Researcher: The target is a plasmid stabilization system protein from Magnetococcus.

Target sequence: MKPAVFTPQGRRDLQGAAKDLGNENPMAARALREAIKKATRLLGEYPFAGQERTDITSRDVRFLVVHGFEYVIVYDPYPSPAEIQRVLHTKRDLNAILDEDH

Starting minibinder: EPLLDLETAKIFLINFLFGQGVFIELPDKLKSVKDIREHLKKNYPDEYKEYEINLKEEDGKIAFRAEKK

The two are predicted to dock like this:
Amino acid sequence: MKPAVFTPQGRRDLQGAAKDLGNENPMAARALREAIKKATRLLGEYPFAGQERTDITSRDVRFLVVHGFEYVIVYDPYPSPAEIQRVLHTKRDLNAILDEDH
Amino acid sequence: EPLLDLETAKIFLINFLFGQGVFIELPDKLKSVKDIREHLKKNYPDEYKEYEINLKEEDGKIAFRAEKK
Repeated sequence: MKPAVFTPQGRRDLQGAAKDLGNENPMAARALREAIKKATRLLGEYPFAGQERTDITSRDVRFLVVHGFEYVIVYDPYPSPAEIQRVLHTKRDLNAILDEDH
Repeated sequence: EPLLDLETAKIFLINFLFGQGVFIELPDKLKSVKDIREHLKKNYPDEYKEYEINLKEEDGKIAFRAEKK
């Protein structure tokens, strides 16, 4: 099973999230990167572990909550490997953000 | 249905509820199916009542199944 991979935007999102957390707590940034790494392996084994949220977006993507953090992975489960498109803070306006990406 | 370890079962449960528009947290200190069930009853009683959440131990693994009642 190949771990999920990131789009360029997804990679930038992760870098931004880690930077934001790291400014407050460097250990939290490291923990986020480790949690994301575990999530990529989980999505390699279970591409459909995340859930659709059609009330948030009409895009054909799934959401996987990053355990222990207020971040969600937005990904396409159909490619092999699955493709992480965004890593977003759960309190952001996810509908507005994902509408802009279309 | 896949047979999961405890930490993966927590992730499946969290994400099932997120798909329903519900956000929960399952602390690392929850070390068994019983701990998870008690945590849900105490901290998310409305969700526990609204959803059929089954965590069944089979051969040292966990079968997870959930649906809205």

Modeller: All structures and binding outcomes here are computed predictions, not measurements.

Researcher: The first round puts Leu3Val, Phe18Met and Asp28Glu into the binder. Phe18 rests against target Arg53, Phe63, Val65 and Val72, its backbone hydrogen-bonded to Arg53. Leu3 and Asp28 graze target Tyr46 and His67, respectively. What happens?

Modeller: Computed binding goes down sharply, and no reliable bound arrangement emerges. Flexible methionine may replace the aromatic ring poorly on that largely hydrophobic patch, though the mutations cannot be judged separately.

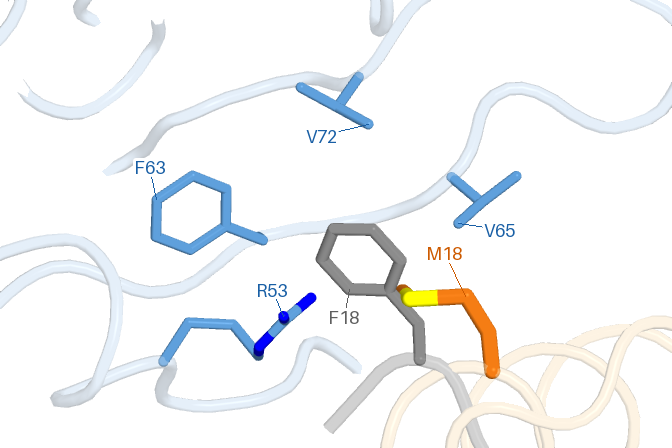
Binder Phe18Met, with the old side chain gray and the new orange, beside target Arg53, Phe63, Val65 and Val72 in blue. Each close-up shows one of several predicted models, with close polar atoms joined by dashes; the text goes by what most predictions agree on, which may be fewer bonds.

Researcher: What about Leu4Met, Lys10Arg and Asn15Gln? Leu4 lies against target Tyr46, and Lys10 brushes target His67. Asn15 contacts target Leu64 and Val65, hydrogen-bonding to the latter's backbone.

Modeller: The set is predicted to be harmful. The binder's placement becomes uncertain, but glutamine's extra carbon could put the amide out of position for that bond.

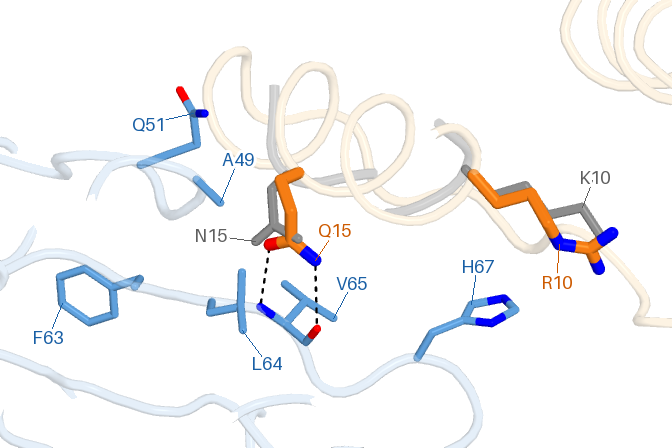
Asn15Gln and Lys10Arg with target Leu64, Val65 and His67.

Researcher: Next come Leu3Met, Ile11Glu and Phe16Asn. Leu3 skims target Tyr46, while in the binder's first helix Ile11 meets target Leu42 and Phe16 just reaches target Gln51.

Modeller: They are computed to be highly unfavorable. With no dependable complex to inspect, one plausible cause is the cost of burying glutamate's charge against a leucine.

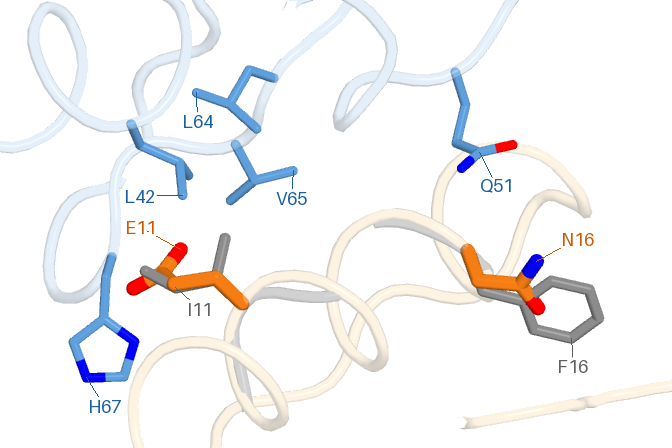
Ile11Glu and Phe16Asn with target Leu42 and Gln51.

Researcher: And Leu3Ile, Phe12Met and Asn15His? Leu3 is peripheral, Phe12 sits on target Tyr46 and Ala49, and Asn15 bonds to target Val65.

Modeller: These are predicted to diminish binding greatly, leaving the docking unresolved. Losing both an aromatic face and a compact hydrogen-bonding amide may be responsible.

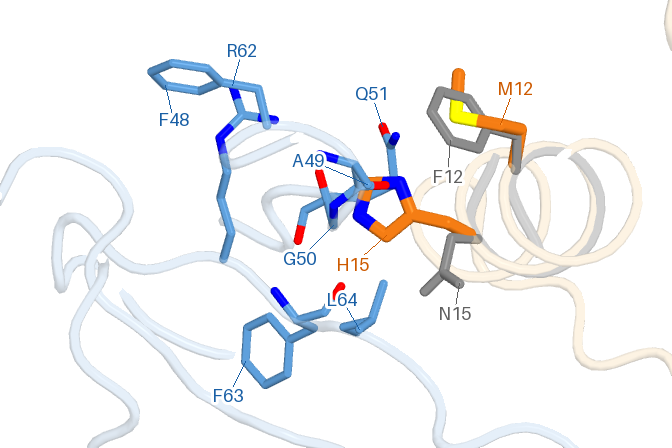
Asn15His and Phe12Met, overlaid on the earlier design's pose, with target Ala49, Phe63 and Leu64.

Researcher: How do Phe12Ala, Ile14Trp and Phe18Leu fare? The phenylalanines cover the patches around target Tyr46 and Phe63, and Ile14 touches target Val65 and His67.

Modeller: Computed binding drops steeply, with no trustworthy fit. All the replacements are hydrophobic, so shape probably matters too: alanine and leucine could leave gaps, while tryptophan could crowd its neighbors.

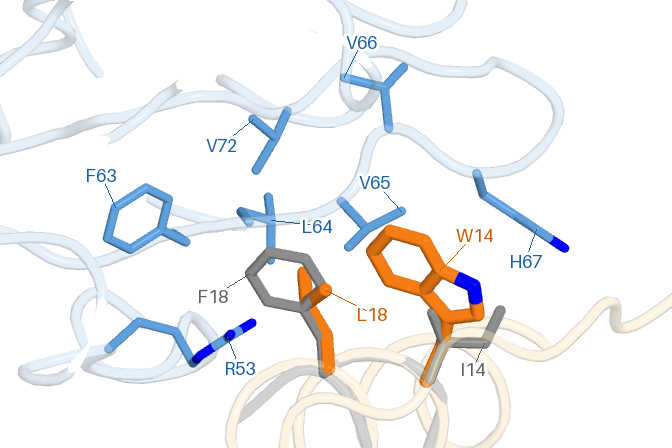
Phe18Leu and Ile14Trp, overlaid on the earlier design's pose, with target Phe63, Val65 and His67.

Researcher: Take Glu7Met, Asn15Ser and Gly19Asp. Asn15 bonds to target Val65, Glu7 grazes target His67, and Gly19 lightly meets target Gln51, Glu52 and Arg53.

Modeller: This round is predicted to be very damaging. The new contacts are uncertain, but serine may be too short for the bond, and aspartate adds bulk and charge where there was no side chain.

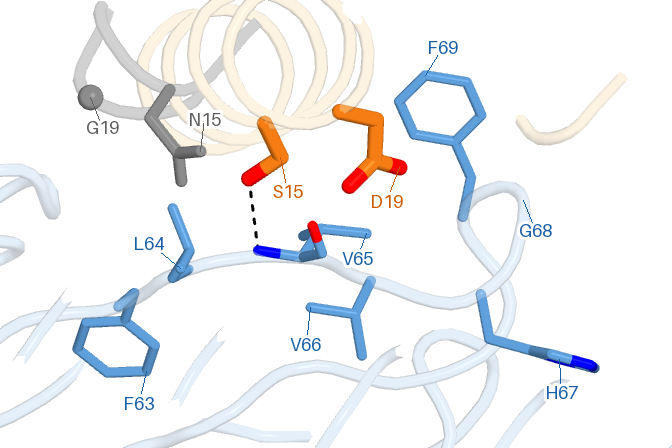
Asn15Ser and Gly19Asp with target Leu64, Val65 and His67.

Researcher: What of Pro2Met, Glu7Pro and Lys10Gly? Pro2 leans on target Tyr46, and the other two scarcely reach target His67.

Modeller: The combination is computed to be strongly unfavorable, and the binder finds no convincing position. Proline and glycine both tend to destabilize helices, so they may undermine the one carrying most of the interface.

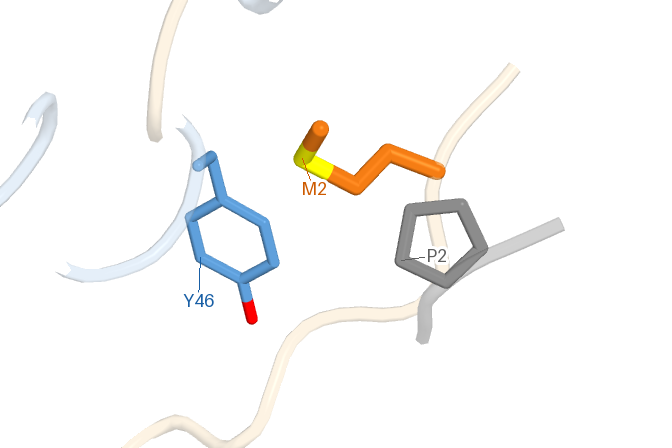
Pro2Met with target Tyr46.

Researcher: Then Leu4Gly, Lys10Tyr and Leu26Ile. Leu4 contacts target Tyr46. Lys10 brushes target His67, to which the backbone of binder Leu26 hydrogen-bonds.

Modeller: Computed binding goes down. The bound geometry is unclear, though glycine presumably gives up leucine's packing and loosens the binder's first strand.

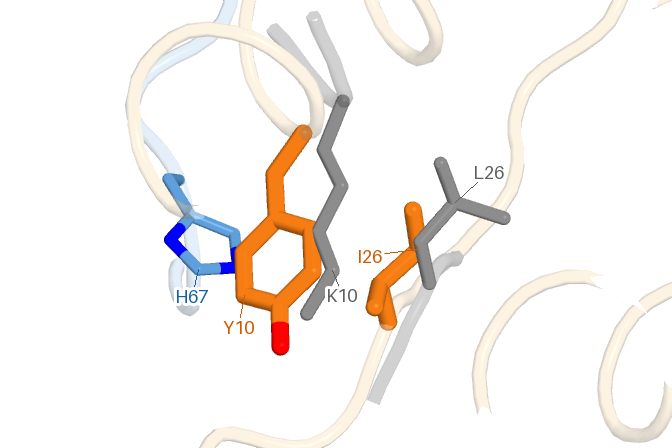
Leu26Ile and Lys10Tyr with target His67.

Researcher: How about Phe12Met, Ile14Ser and Gln20Glu? Phe12 covers target Tyr46 and Ala49, Ile14 meets target Val65 and His67, and Gln20 has no consistent partner.

Modeller: They are predicted to be severely harmful, with no credible docking. Small, polar serine and the loss of a ring probably erode the helix's hydrophobic face.

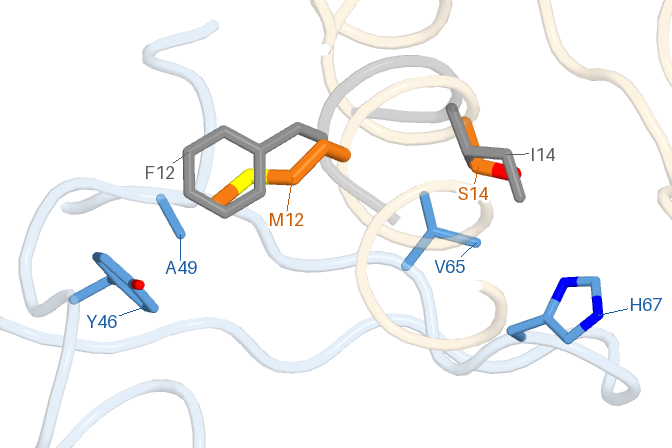
Phe12Met and Ile14Ser with target Tyr46, Ala49, Val65 and His67.

Researcher: Consider Phe12Tyr, Phe18Tyr and Asp28Glu. The rings lie by target Tyr46 and Phe63, respectively, and Asp28 skims target His67.

Modeller: The trio is predicted to diminish binding, and its placement is unreliable. An added hydroxyl may fit badly, but this round cannot say at which position.

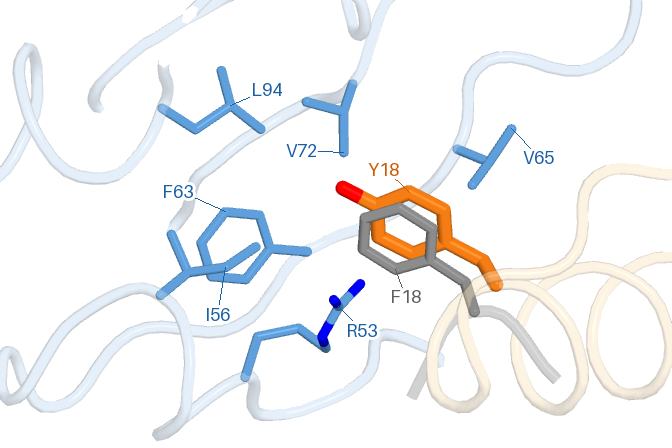
Phe18Tyr with target Arg53, Phe63, Val65 and Val72.

Researcher: And Ile11Met, Gly19Arg and Asp28Arg? Ile11 touches target Leu42, Gly19 grazes target Gln51 through Arg53, and Asp28 grazes target His67.

Modeller: Computed binding falls a long way, without a well-defined complex. Arginine at position 19 might crowd or repel target Arg53. The starting design is still the running best.

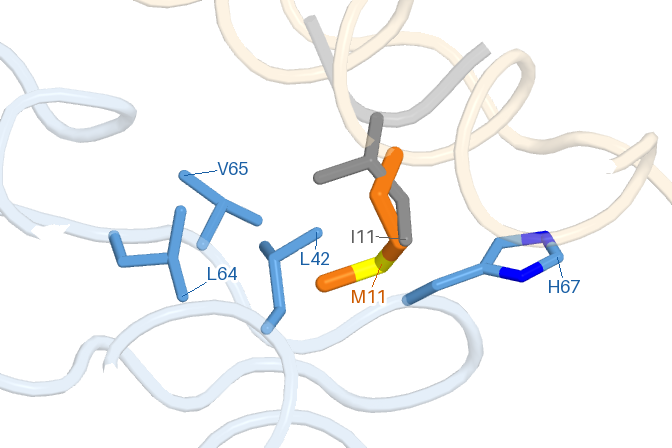
Ile11Met with target Leu42, Leu64, Val65 and His67.

Researcher: Next are Pro2Glu, Phe18Tyr and Glu25Asp. Pro2 rests on target Tyr46, Phe18 occupies the patch around target Phe63, and Glu25 sits near the like charge of target Glu70.

Modeller: These are predicted to boost binding, and all three enter the running best. Glu2 and Tyr18 keep their predecessors' contacts, while Asp25 has no steady partner. Binder Thr8 now meets target Tyr46, and binder Phe23 meets target Val65. The shorter aspartate may ease repulsion, though the credit cannot be divided. Tyr18 alone seems unlikely to explain the earlier loss alongside Phe12Tyr and Asp28Glu.

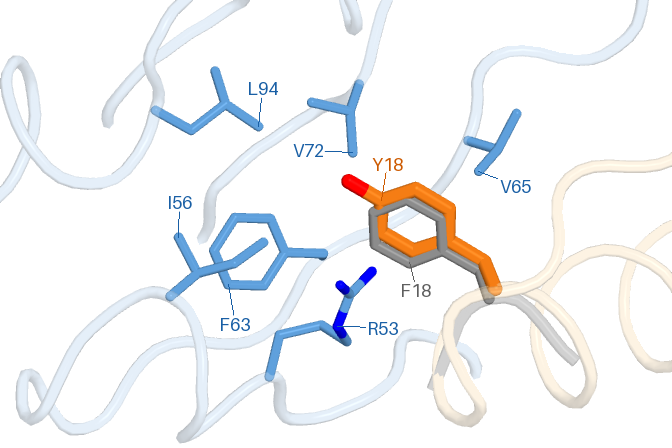
Phe18Tyr with target Arg53, Ile56, Phe63, Val65, Val72 and Leu94.

Researcher: On that design, what do Gly21Leu, Phe23Leu and Leu26Ile do? In this binder loop, Gly21 brushes target Arg53, Phe23 contacts target Val65, and Leu26 bonds to target His67.

Modeller: They are computed to be unfavorable. Yet Leu21 settles against target Arg53, Leu23 touches target Val65 and Thr90, and Ile26 keeps the backbone bond. The contacts do not explain the decline.

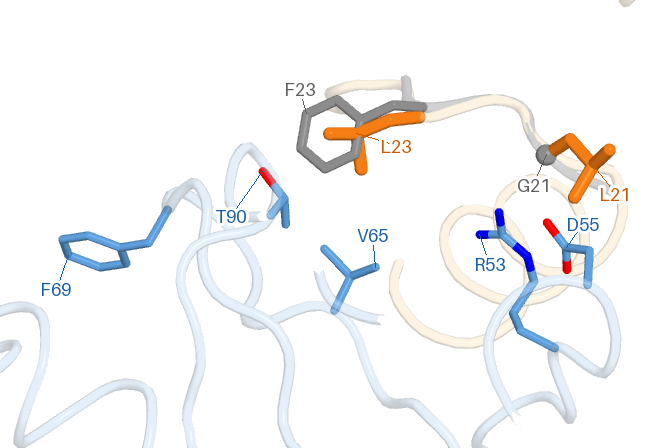
Phe23Leu and Gly21Leu with target Arg53, Val65 and Thr90.

Researcher: What about Ile11Leu, Tyr18Asp and Phe23Leu? Ile11 meets target Leu42, Tyr18 lies on target Arg53, Phe63, Val65 and Val72, and Phe23 shares that Val65.

Modeller: Computed binding goes down heavily, and no clear binding mode remains. My main suspect is aspartate, which puts a small charged group where a ring covered hydrophobic residues.

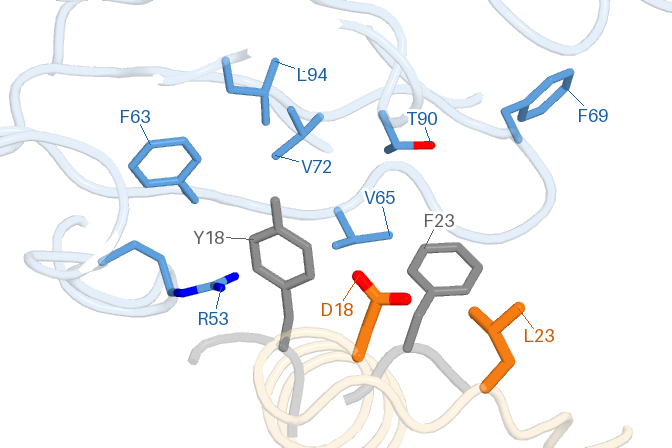
Tyr18Asp and Phe23Leu with target Arg53, Phe63, Val65 and Val72.

Researcher: Now Glu2Pro, Leu3Val and Glu7Arg. Glu2 contacts target Tyr46, Leu3 has no steady contact, and Glu7 skims target His67.

Modeller: The set is predicted to be tolerated, with about the same binding, and is not kept. Pro2 and Val3 only graze target Tyr46, Arg7 lies against target Lys38 despite their like charges, and Ile11 gains target His67. Small gains and losses may cancel.

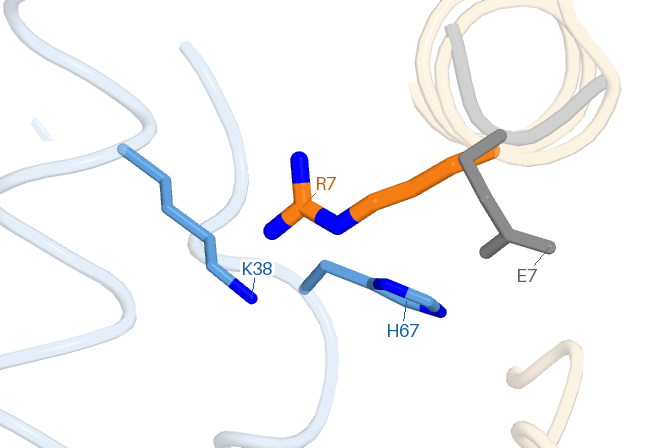
Glu7Arg with target Lys38 and His67.

Researcher: How do Thr8Ile, Tyr18Phe and Ile53Phe compare? Thr8 touches target Tyr46, Tyr18 covers the patch around target Phe63, and binder Ile53, in the second strand, has no lasting target contact.

Modeller: Together they are predicted to be damaging. Ile8 reaches target Leu42 as well as Tyr46, but Ile11 loses that leucine. Phe18 keeps the same partners, and binder Phe53 gains none. Ile8 may displace Ile11, or the bulkier Phe53 may disturb the fold.

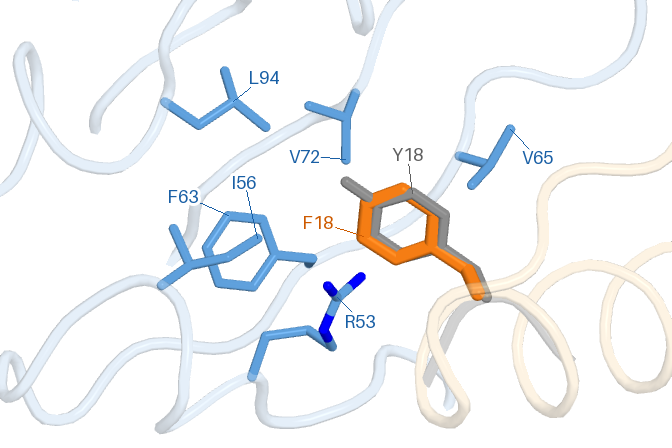
Tyr18Phe with target Arg53, Phe63, Val65 and Val72.

Researcher: And Phe12Met, Asn15Asp and Gly21Asp? Phe12 sits on target Tyr46 and Ala49, Asn15 touches target Leu64 and bonds to target Val65, and Gly21 brushes target Arg53.

Modeller: They are computed to be very unfavorable, leaving the binder's position in doubt. Unlike asparagine, charged aspartate cannot donate a side-chain hydrogen bond, which may compound the loss of the ring.

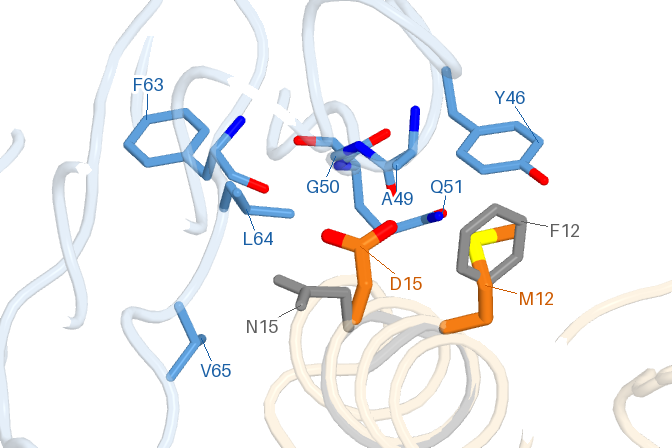
Asn15Asp and Phe12Met, overlaid on the earlier design's pose, with target Tyr46, Ala49, Leu64 and Val65.

Researcher: What comes of Asp28Met, Asp35Glu and Lys49Asp? Asp28 grazes target His67 from a loop. The others, in the binder's second and third helices, have no steady target contact.

Modeller: Computed binding goes up, and all three join the running best. Met28 nestles against target His67, as binder Lys10 and Ile11 now do. Methionine's longer, nonpolar chain plausibly helps enclose that ring, although the other mutations may contribute.

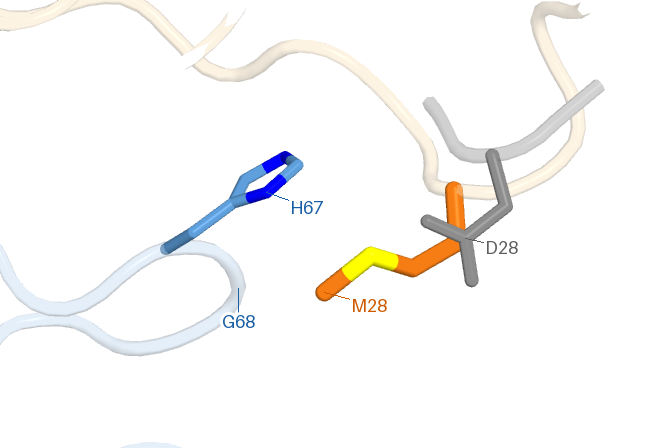
Asp28Met with target His67 and Gly68.

Researcher: Which design is best overall?

Modeller: That one, carrying Pro2Glu, Phe18Tyr, Glu25Asp, Asp28Met, Asp35Glu and Lys49Asp. Its predicted binding is far better than the start's, and its interface is modelled with confidence.

Final sequence: EELLDLETAKIFLINFLYGQGVFIDLPMKLKSVKEIREHLKKNYPDEYDEYEINLKEEDGKIAFRAEKK

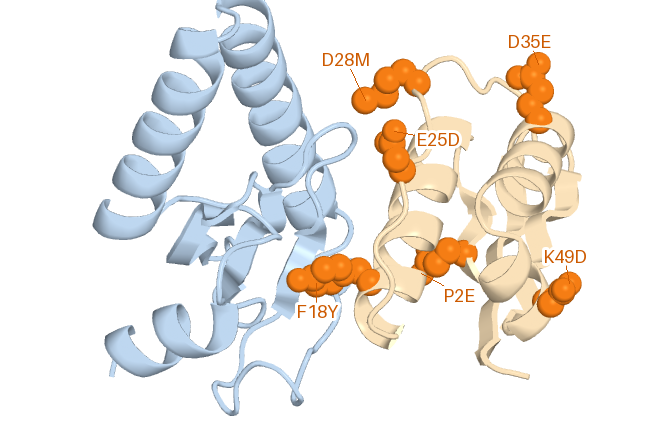
The final complex, with the target pale blue, the binder pale orange and side chains that differ from the start as orange spheres.

Researcher: So what does this target want from a binder?

Modeller: The predictions favor a helix with a well-fitted hydrophobic face: tyrosine or phenylalanine at 18 for target Arg53, Phe63, Val65 and Val72, phenylalanine at 12 for target Tyr46 and Ala49, and isoleucines at 11 and 14 for target Leu42, Val65 and His67. Among them, binder Asn15 supplies a hydrogen bond to the backbone of target Val65.

Around that core, binder Glu2, Leu4 and Thr8 gather on target Tyr46, and binder Phe23 covers target Val65, Glu70 and Thr90. Target His67 takes a backbone bond from binder Leu26 and packing from binder Lys10 and Met28.

Because mutations come in groups, individual preferences remain inferences. Still, the predictions argue against replacing Asn15, removing the rings at 12 or 18, putting charged or small polar residues on the hydrophobic face, or adding proline and glycine to the helix. They also appear to favor keeping negative charge away from target Glu70.